# A helical minibinder against a pentapeptide repeat protein

The starting design is a 94-residue minibinder that lays its third helix across the target, a pentapeptide repeat-containing protein from Alphaproteobacteria, with helices 1 and 4 contributing at the sides.

Target: MTTNEMDRILQQHGEWLHSGNGGARAILIDADLRGLDLRAADLRNADLRGANLSDTDLSSANLSGANLSQANLYGSNLESALLTEADLSEADLRRANLSGTDLSHVEAWRANLKGSRVDPADLHTLLGCEMP

Starting binder: SLSNLTDEEREEVLEEAEAVYKKYAGKEAEYVDEIADKFADIAKKYKVESNYMQILLYKALNRVYEIPGLKLDSKDVDAAVNLAAKKIAEAESN

The two are predicted to dock like this:
């Protein structure tokens, strides 16, 4: 996906978040988002199932309520991102930077966190998710 | 912003939202306003702030997507959720 295509999707998504009469929620299922600059992006409630976000800069992004199940987040930067109520089930988070993230009520069943940077207080939340 | 919901109240909100999605699955286009009213009523009952209610509604939707054979039209759901968020925000502003 190109930067221009993503900018258009984010513009439509922002209109949807704020107006309800225009825009469209970001639907990025299986999208290739590698190499995009998504710092501080507003991706609340976006559908990112299976998206490839490896090595993407998502620092300070708002991903609250986003569906990131089965997403590839290998080596991504999520520093200070908001992930409240996000679904990270089966996501690849190896080498991801989760420092300073808000992980309140995250679902992380079967997420792969090997080598990730996680604040110690957040380990309780991430490891407390039950398997079905 | 942080919710002042207990964990039990949060689950009740999610369960009520899931019930609404299940009731109107396949007929969302006909009932957008009614669905929005039900979501706004849930938020009023539990005093959930508009932005957090929208987040919880998509959390509930993600859970409903796991039900085999249940189909929801995302455009109509998105319309209902946005209309609900507006109703909740307007109530917060008076």
């Amino acid at each position: 996906m190109t930067t221009n295509e993503m900018d258009r999707i984010l513009q439509q998504h922002g209109e949807w978040l704020h107006s309800g009469n225009g825009g469209a929620r970001a639907i990025l299922i299986d999208a290739d988002l590698r190499g995009l600059d998504l710092r501080a992006a507003d991706l609340r409630n976006a559908d990112l199932r299976g998206a490839n976000l490896s090595d993407t800069d998502l620092s300070s992004a708002n991903l609250s309520g986003a569906n990131l199940s089965q997403a590839n987040l290998y080596g991504s930067n999520l520093e200070s991102a908001l992930l409240t109520e996000a679904d990270l089930s089966e996501a690849d988070l190896r080498r991801a930077n989760l420092s300073g993230t808000d992980l309140s009520h995250v679902e992380a069943w079967r997420a792969n966190l090997k080598g990730s940077r996680v604040d110690p207080a957040d380990l309780h939340t991430l490891l407390g998710c039950e398997m079905p | 912003s942080l919710s002042n919901l207990t964990d039990e109240e949060r689950e009740e909100v999610l369960e009520e939202a899931e019930a609404v999605y299940k009731k109107y699955a396949g007929k969302e286009a006909e009932y957008v306003d009614e669905i929005a009213d039900k979501f706004a009523d849930i938020a009023k009952k539990y005093k959930v702030e508009s932005n957090y209610m929208q987040i919880l509604l998509y959390k509930a939707l993600n859970r409903v997507y796991e039900i085999p054979g249940l189909k929801l039209d995302s455009k109509d759901v998105d319309a209902a959720v946005n209309l609900a968020a507006k109703k909740i925000a307007e109530a917060e502003s008076n």

Binder R10, Y52, I55, L56 and K59 gather around target E85, while binder Y58, D78 and N82 meet target W16. All structures and outcomes here are computed, and none is measured.

## Helices 3 and 1

Binder Q54 grazes target W16 and N45, and I55 rests on target E85. With Q to K at position 54 and I to L at position 55, would binding strengthen? No, it is predicted to weaken. K54 packs on W16 and L55 on S64 and E85, but binder D78 and N82 lose contacts with W16, perhaps because the lysine disturbs that patch. The starting design remains the current lead.

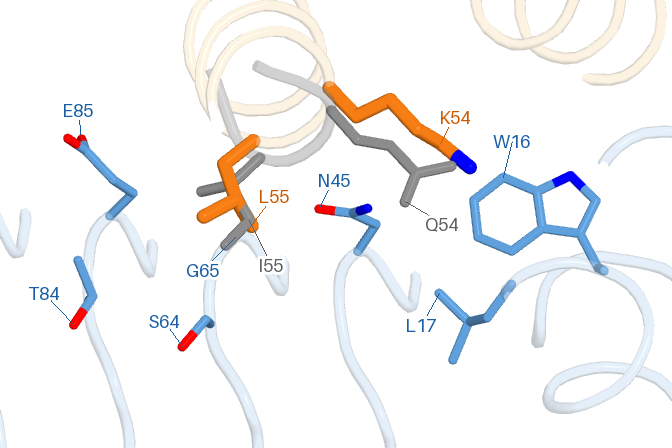
Q to K at position 54 and I to L at position 55 near target W16, N45 and E85, with old side chains gray, new ones orange and target residues blue. Here and below, any dashes link polar atoms that lie close in one sampled model; only those that persist from model to model count as bonds in the text.

Binder K22, in helix 1, has no steady target contact. Should K to E at position 22 bind worse than the current lead? No, the prediction is about the same, and the lead stays. E22 makes no steady contact either, which probably explains the indifference to charge.

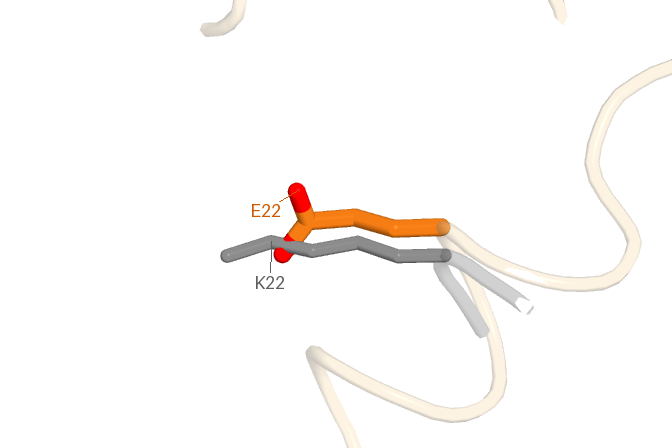
K to E at position 22, with no target residue close enough to draw.

Binder K59 forms salt bridges with target E85 and E107 and a hydrogen bond to the H105 backbone, while Y65 lies against target R49. Do K to S at position 59 and Y to R at position 65 increase binding, decrease it or leave it unchanged? Predicted binding increases, and this mutant becomes the current lead. S59 hydrogen-bonds to E85, but the salt bridges go, including binder R63's to E107, and R65 sits near the like charges of R25 and R49. A small hydroxyl may suit the crowded space around E85, though the contacts do not readily explain the gain.

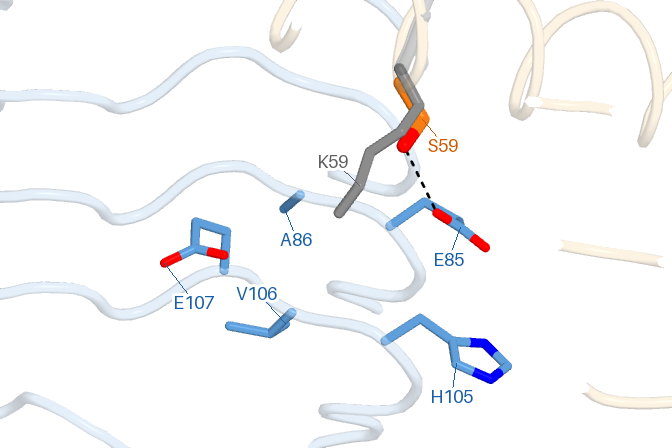
K to S at position 59, with target E85, H105 and E107.

## The face of helix 3

Binder Q54 now brushes target L17 and N45. Is Q to Y at position 54 worth making? Probably not: predicted binding falls sharply, and no reliable pose emerges. The ring may be too bulky here.

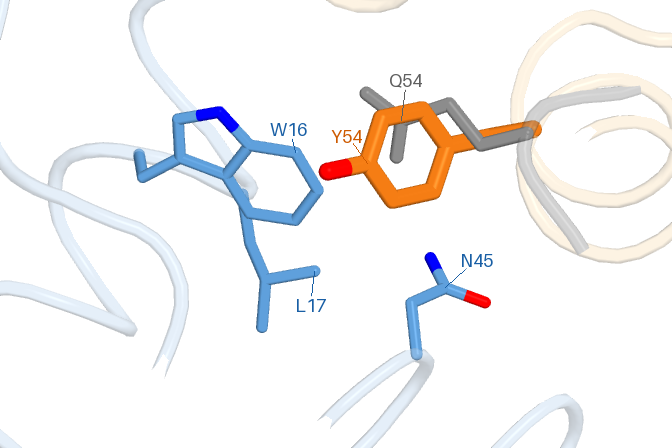
Q to Y at position 54, laid onto the lead's pose beside target W16, L17 and N45.

Binder L56 packs on target E85, and R65 neighbors target R25 and R49. Which way does affinity move with L to V at position 56 and R to N at position 65? Far downward, in the prediction, with the binder's placement uncertain. Valine is shorter and less comfortable in a helix than leucine, but either edit could be responsible.

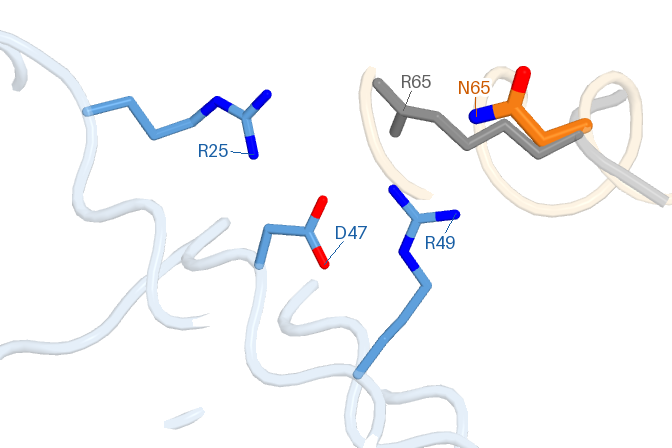
R to N at position 65, laid onto the lead's pose beside target R25, D47 and R49.

Binder I55 touches target S64 and E85, with L56 also on E85. Would I to L at position 55 and L to H at position 56 tighten binding? No, it is expected to be much weaker, again without a dependable pose. Reshaping two neighbors at once may spoil the fit around E85.

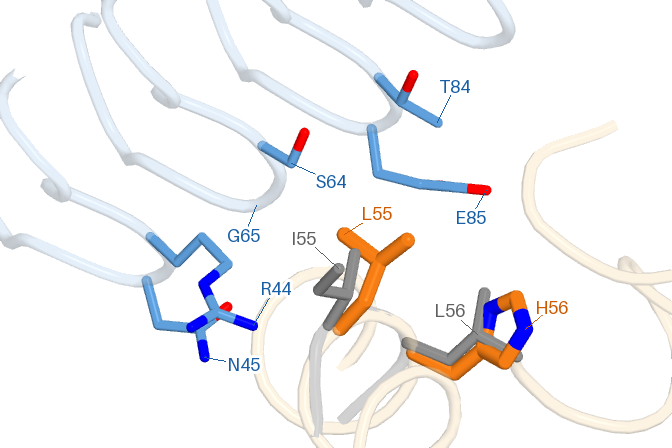
I to L at position 55 and L to H at position 56, laid onto the lead's pose near target S64, T84 and E85.

## Around target W16, R25 and D87

Binder Y58 packs against target W16, R25 and N45, while N82 hydrogen-bonds to W16 and touches G20. Should Y to H at position 58 with N to M at position 82 fall below the current lead? Yes, far below, by prediction. H58 no longer reaches R25, M82 packs without the hydrogen bond, and binder D78 slips off W16. Either the smaller ring or the missing amide could matter.

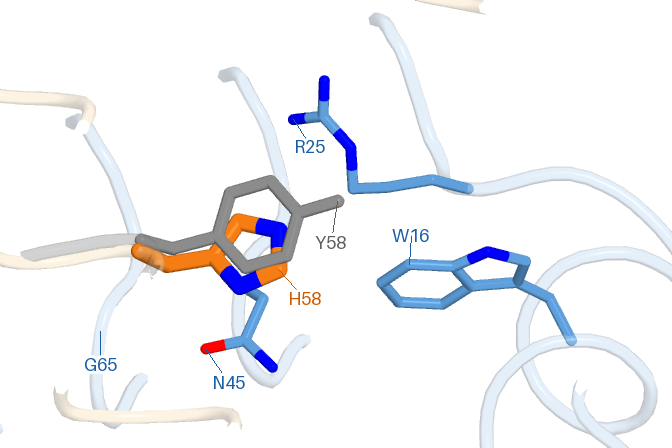
Y to H at position 58, with target W16, R25 and N45.

Binder E66 sits close to another acid, target D87. Does E to R at position 66 raise, lower or preserve binding? It raises predicted binding, giving a new lead. R66 forms a salt bridge with D87, and turning repulsion into attraction apparently outweighs a lost hydrogen bond between binder R10 and target H105.

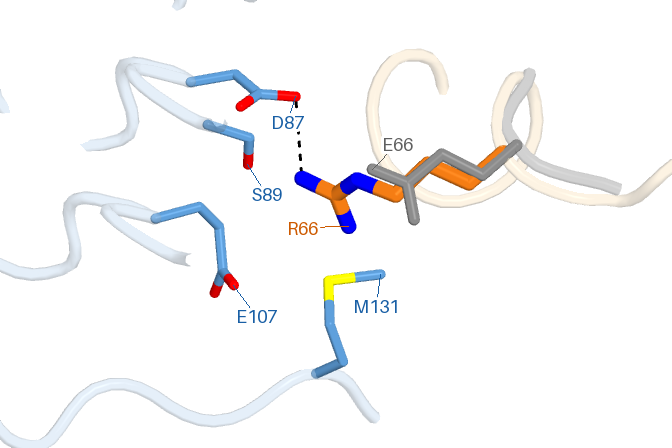
E to R at position 66, with target D87, S89 and E107.

Binder D78 forms a salt bridge with target R25, and I55 still touches target S64 and E85. Is it worth pairing I to L at position 55 with D to N at position 78? Probably not, as a steep drop is predicted. L55 keeps both partners, but binder L56 leaves E85, and neutral N78 touches R25 without the salt bridge. The lost charge is a plausible cause, although every mutant carrying L55 has fared worse.

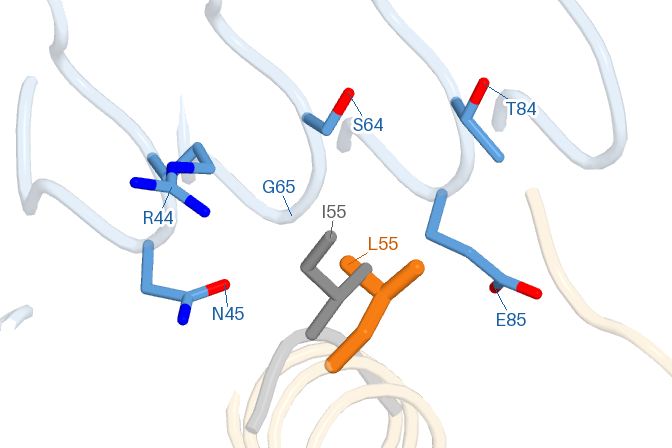
I to L at position 55, with target S64, T84 and E85.

Binder N82 packs on target W16 and G20 and hydrogen-bonds to the G20 backbone. Where does affinity go with N to R at position 82? The computed affinity stays about level, so the edit is not kept. R82 retains the packing and bonds to the G22 backbone instead, seemingly an even trade.

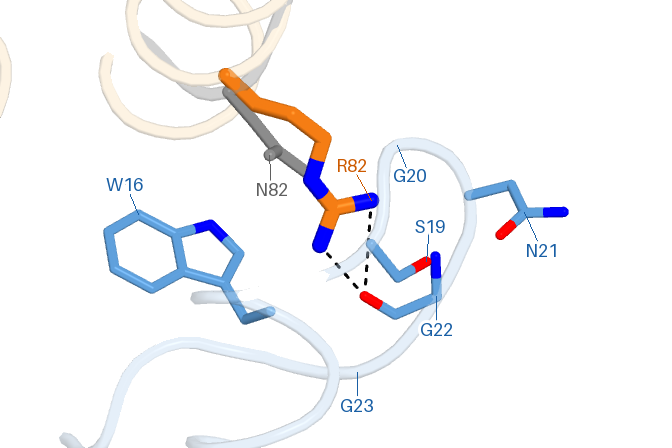
N to R at position 82, with target W16, G20 and G22.

## Helix 1 and target E85

Binder R10 makes a salt bridge to target E85 and leans on H105, while N82 holds target W16 and G20. Would R to K at position 10 and N to A at position 82 improve binding? No, the modelled binding weakens. K10 keeps the salt bridge and hydrogen-bonds to H105, but A82 only touches G20. Losing the W16 packing and the backbone bond may be the cost, though the lysine could contribute.

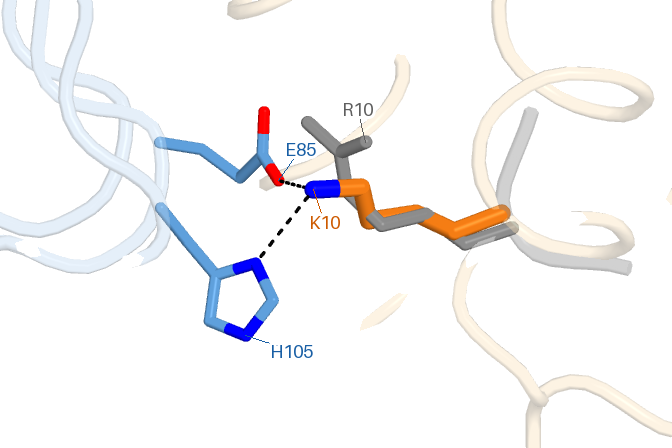
R to K at position 10, with target E85 and H105.

Binder R10 pairs with target E85, and Q54 lightly touches target W16, L17 and N45. Should R to N at position 10 with Q to H at position 54 bind worse than the current lead? Yes, that is the prediction. N10 hydrogen-bonds to E85, and H54 packs on W16 and bonds to N45. These contacts may not repay the lost salt bridge.

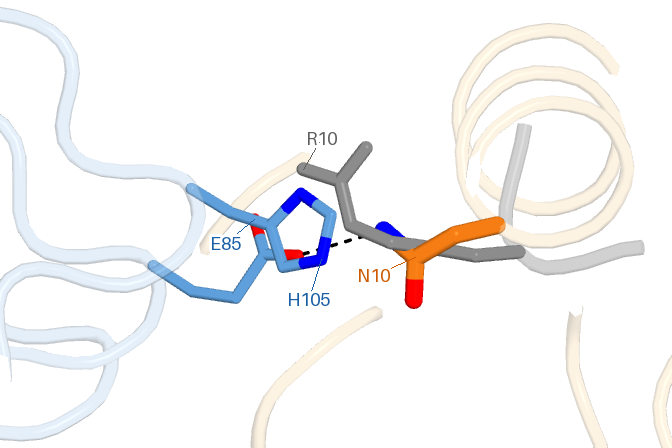
R to N at position 10, with target E85 and H105.

Take that same arginine, against target E85 and H105. Is binding increased, decreased or unchanged by R to D at position 10 alone? It is predicted to decrease greatly, with no trustworthy pose. Aspartate probably repels the glutamate that arginine attracts.

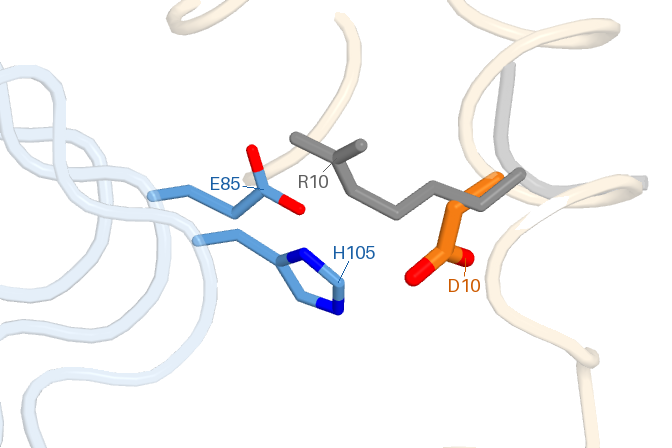
R to D at position 10, laid onto the lead's pose beside target E85 and H105.

## The G20 loop and target R49

Binder K86, in helix 4, just skims target G20. Is K to H at position 86 worthwhile? Not for binding, since no real change is expected, and the lead stands. H86 packs on G20, but this peripheral contact seems to add little.

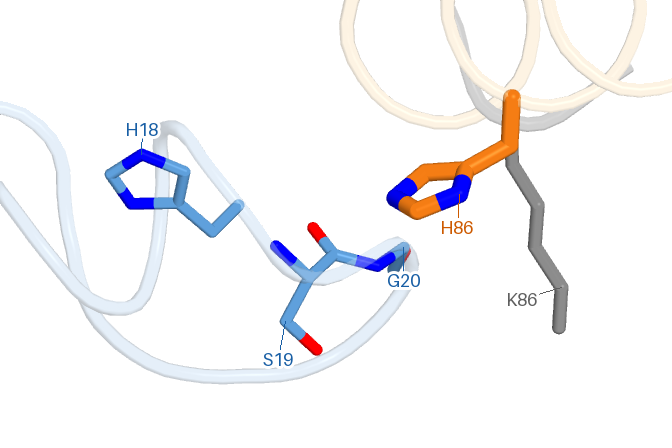
K to H at position 86, with target H18, S19 and G20.

Binder L56 rests on target E85, and R65 faces target R25 and R49. In which direction do L to N at position 56 and R to D at position 65 move affinity? Steeply down, as modelled. D65 gains a salt bridge with R49, yet N56 hardly reaches E85. All three mutants replacing L56 fare badly, which implicates the leucine, though each carries a second edit.

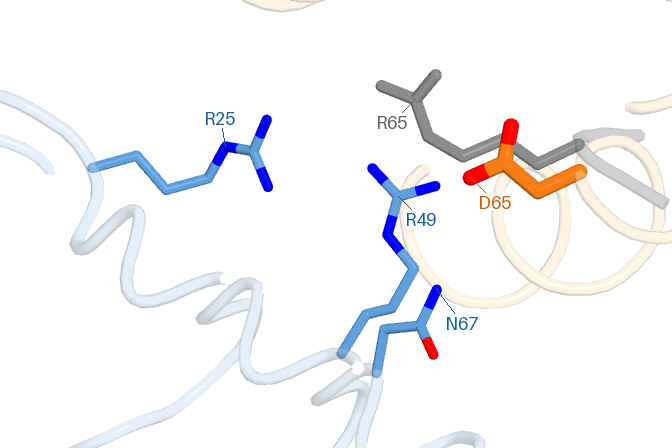
R to D at position 65, with target R25, R49 and N67.

Binder R65 remains near the target's two arginines, and N82 bonds to the target G20 backbone. Would R to Y at position 65 and N to Q at position 82 strengthen binding? Yes, a gain is predicted, and both edits enter the current lead. Y65 packs on R49 again, while Q82 hydrogen-bonds to the backbones of W16, N21 and G22, and binder D78 adds a backbone bond to W16. Relieved repulsion and the longer amide's reach could each help.

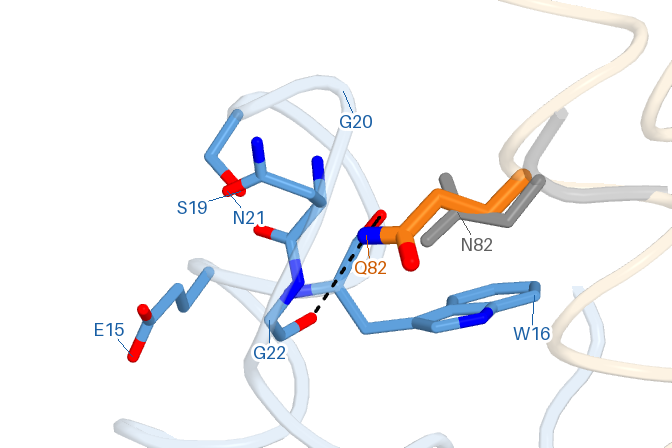
N to Q at position 82, with target W16, G20, N21 and G22.

## The whole interface

That mutant is the best overall, predicted to bind far better than the start and in a well-defined pose. It carries K to S at position 59, E to R at position 66 and N to Q at position 82, with tyrosine restored at position 65.

Final binder: SLSNLTDEEREEVLEEAEAVYKKYAGKEAEYVDEIADKFADIAKKYKVESNYMQILLYSALNRVYRIPGLKLDSKDVDAAVQLAAKKIAEAESN

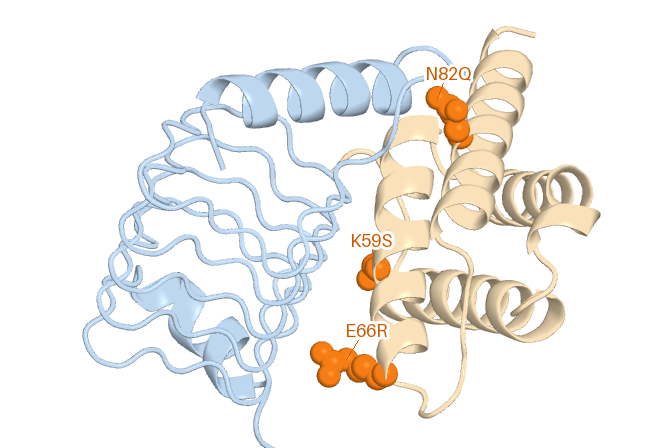
The final complex, with the target pale blue, the binder pale orange and side chains that differ from the start as orange spheres.

The predictions favor positive charge at binder positions 10 and 66, facing target E85 and D87, and these have the most direct support, from single edits. On evidence from paired edits, they favor aliphatic I55 and L56 with a small polar S59 around target E85, aromatic Y58 against W16 and R25, acidic D78 on R25, Y65 on R49, and a glutamine at 82 that bonds to the target's backbone. Positions 22 and 86 tolerate the edits tried. The things to avoid are an acid at 10 or 66, a bulky ring at 54 and, more tentatively, leucine at 55, replacing L56, or removing the hydrogen-bonding group at 82.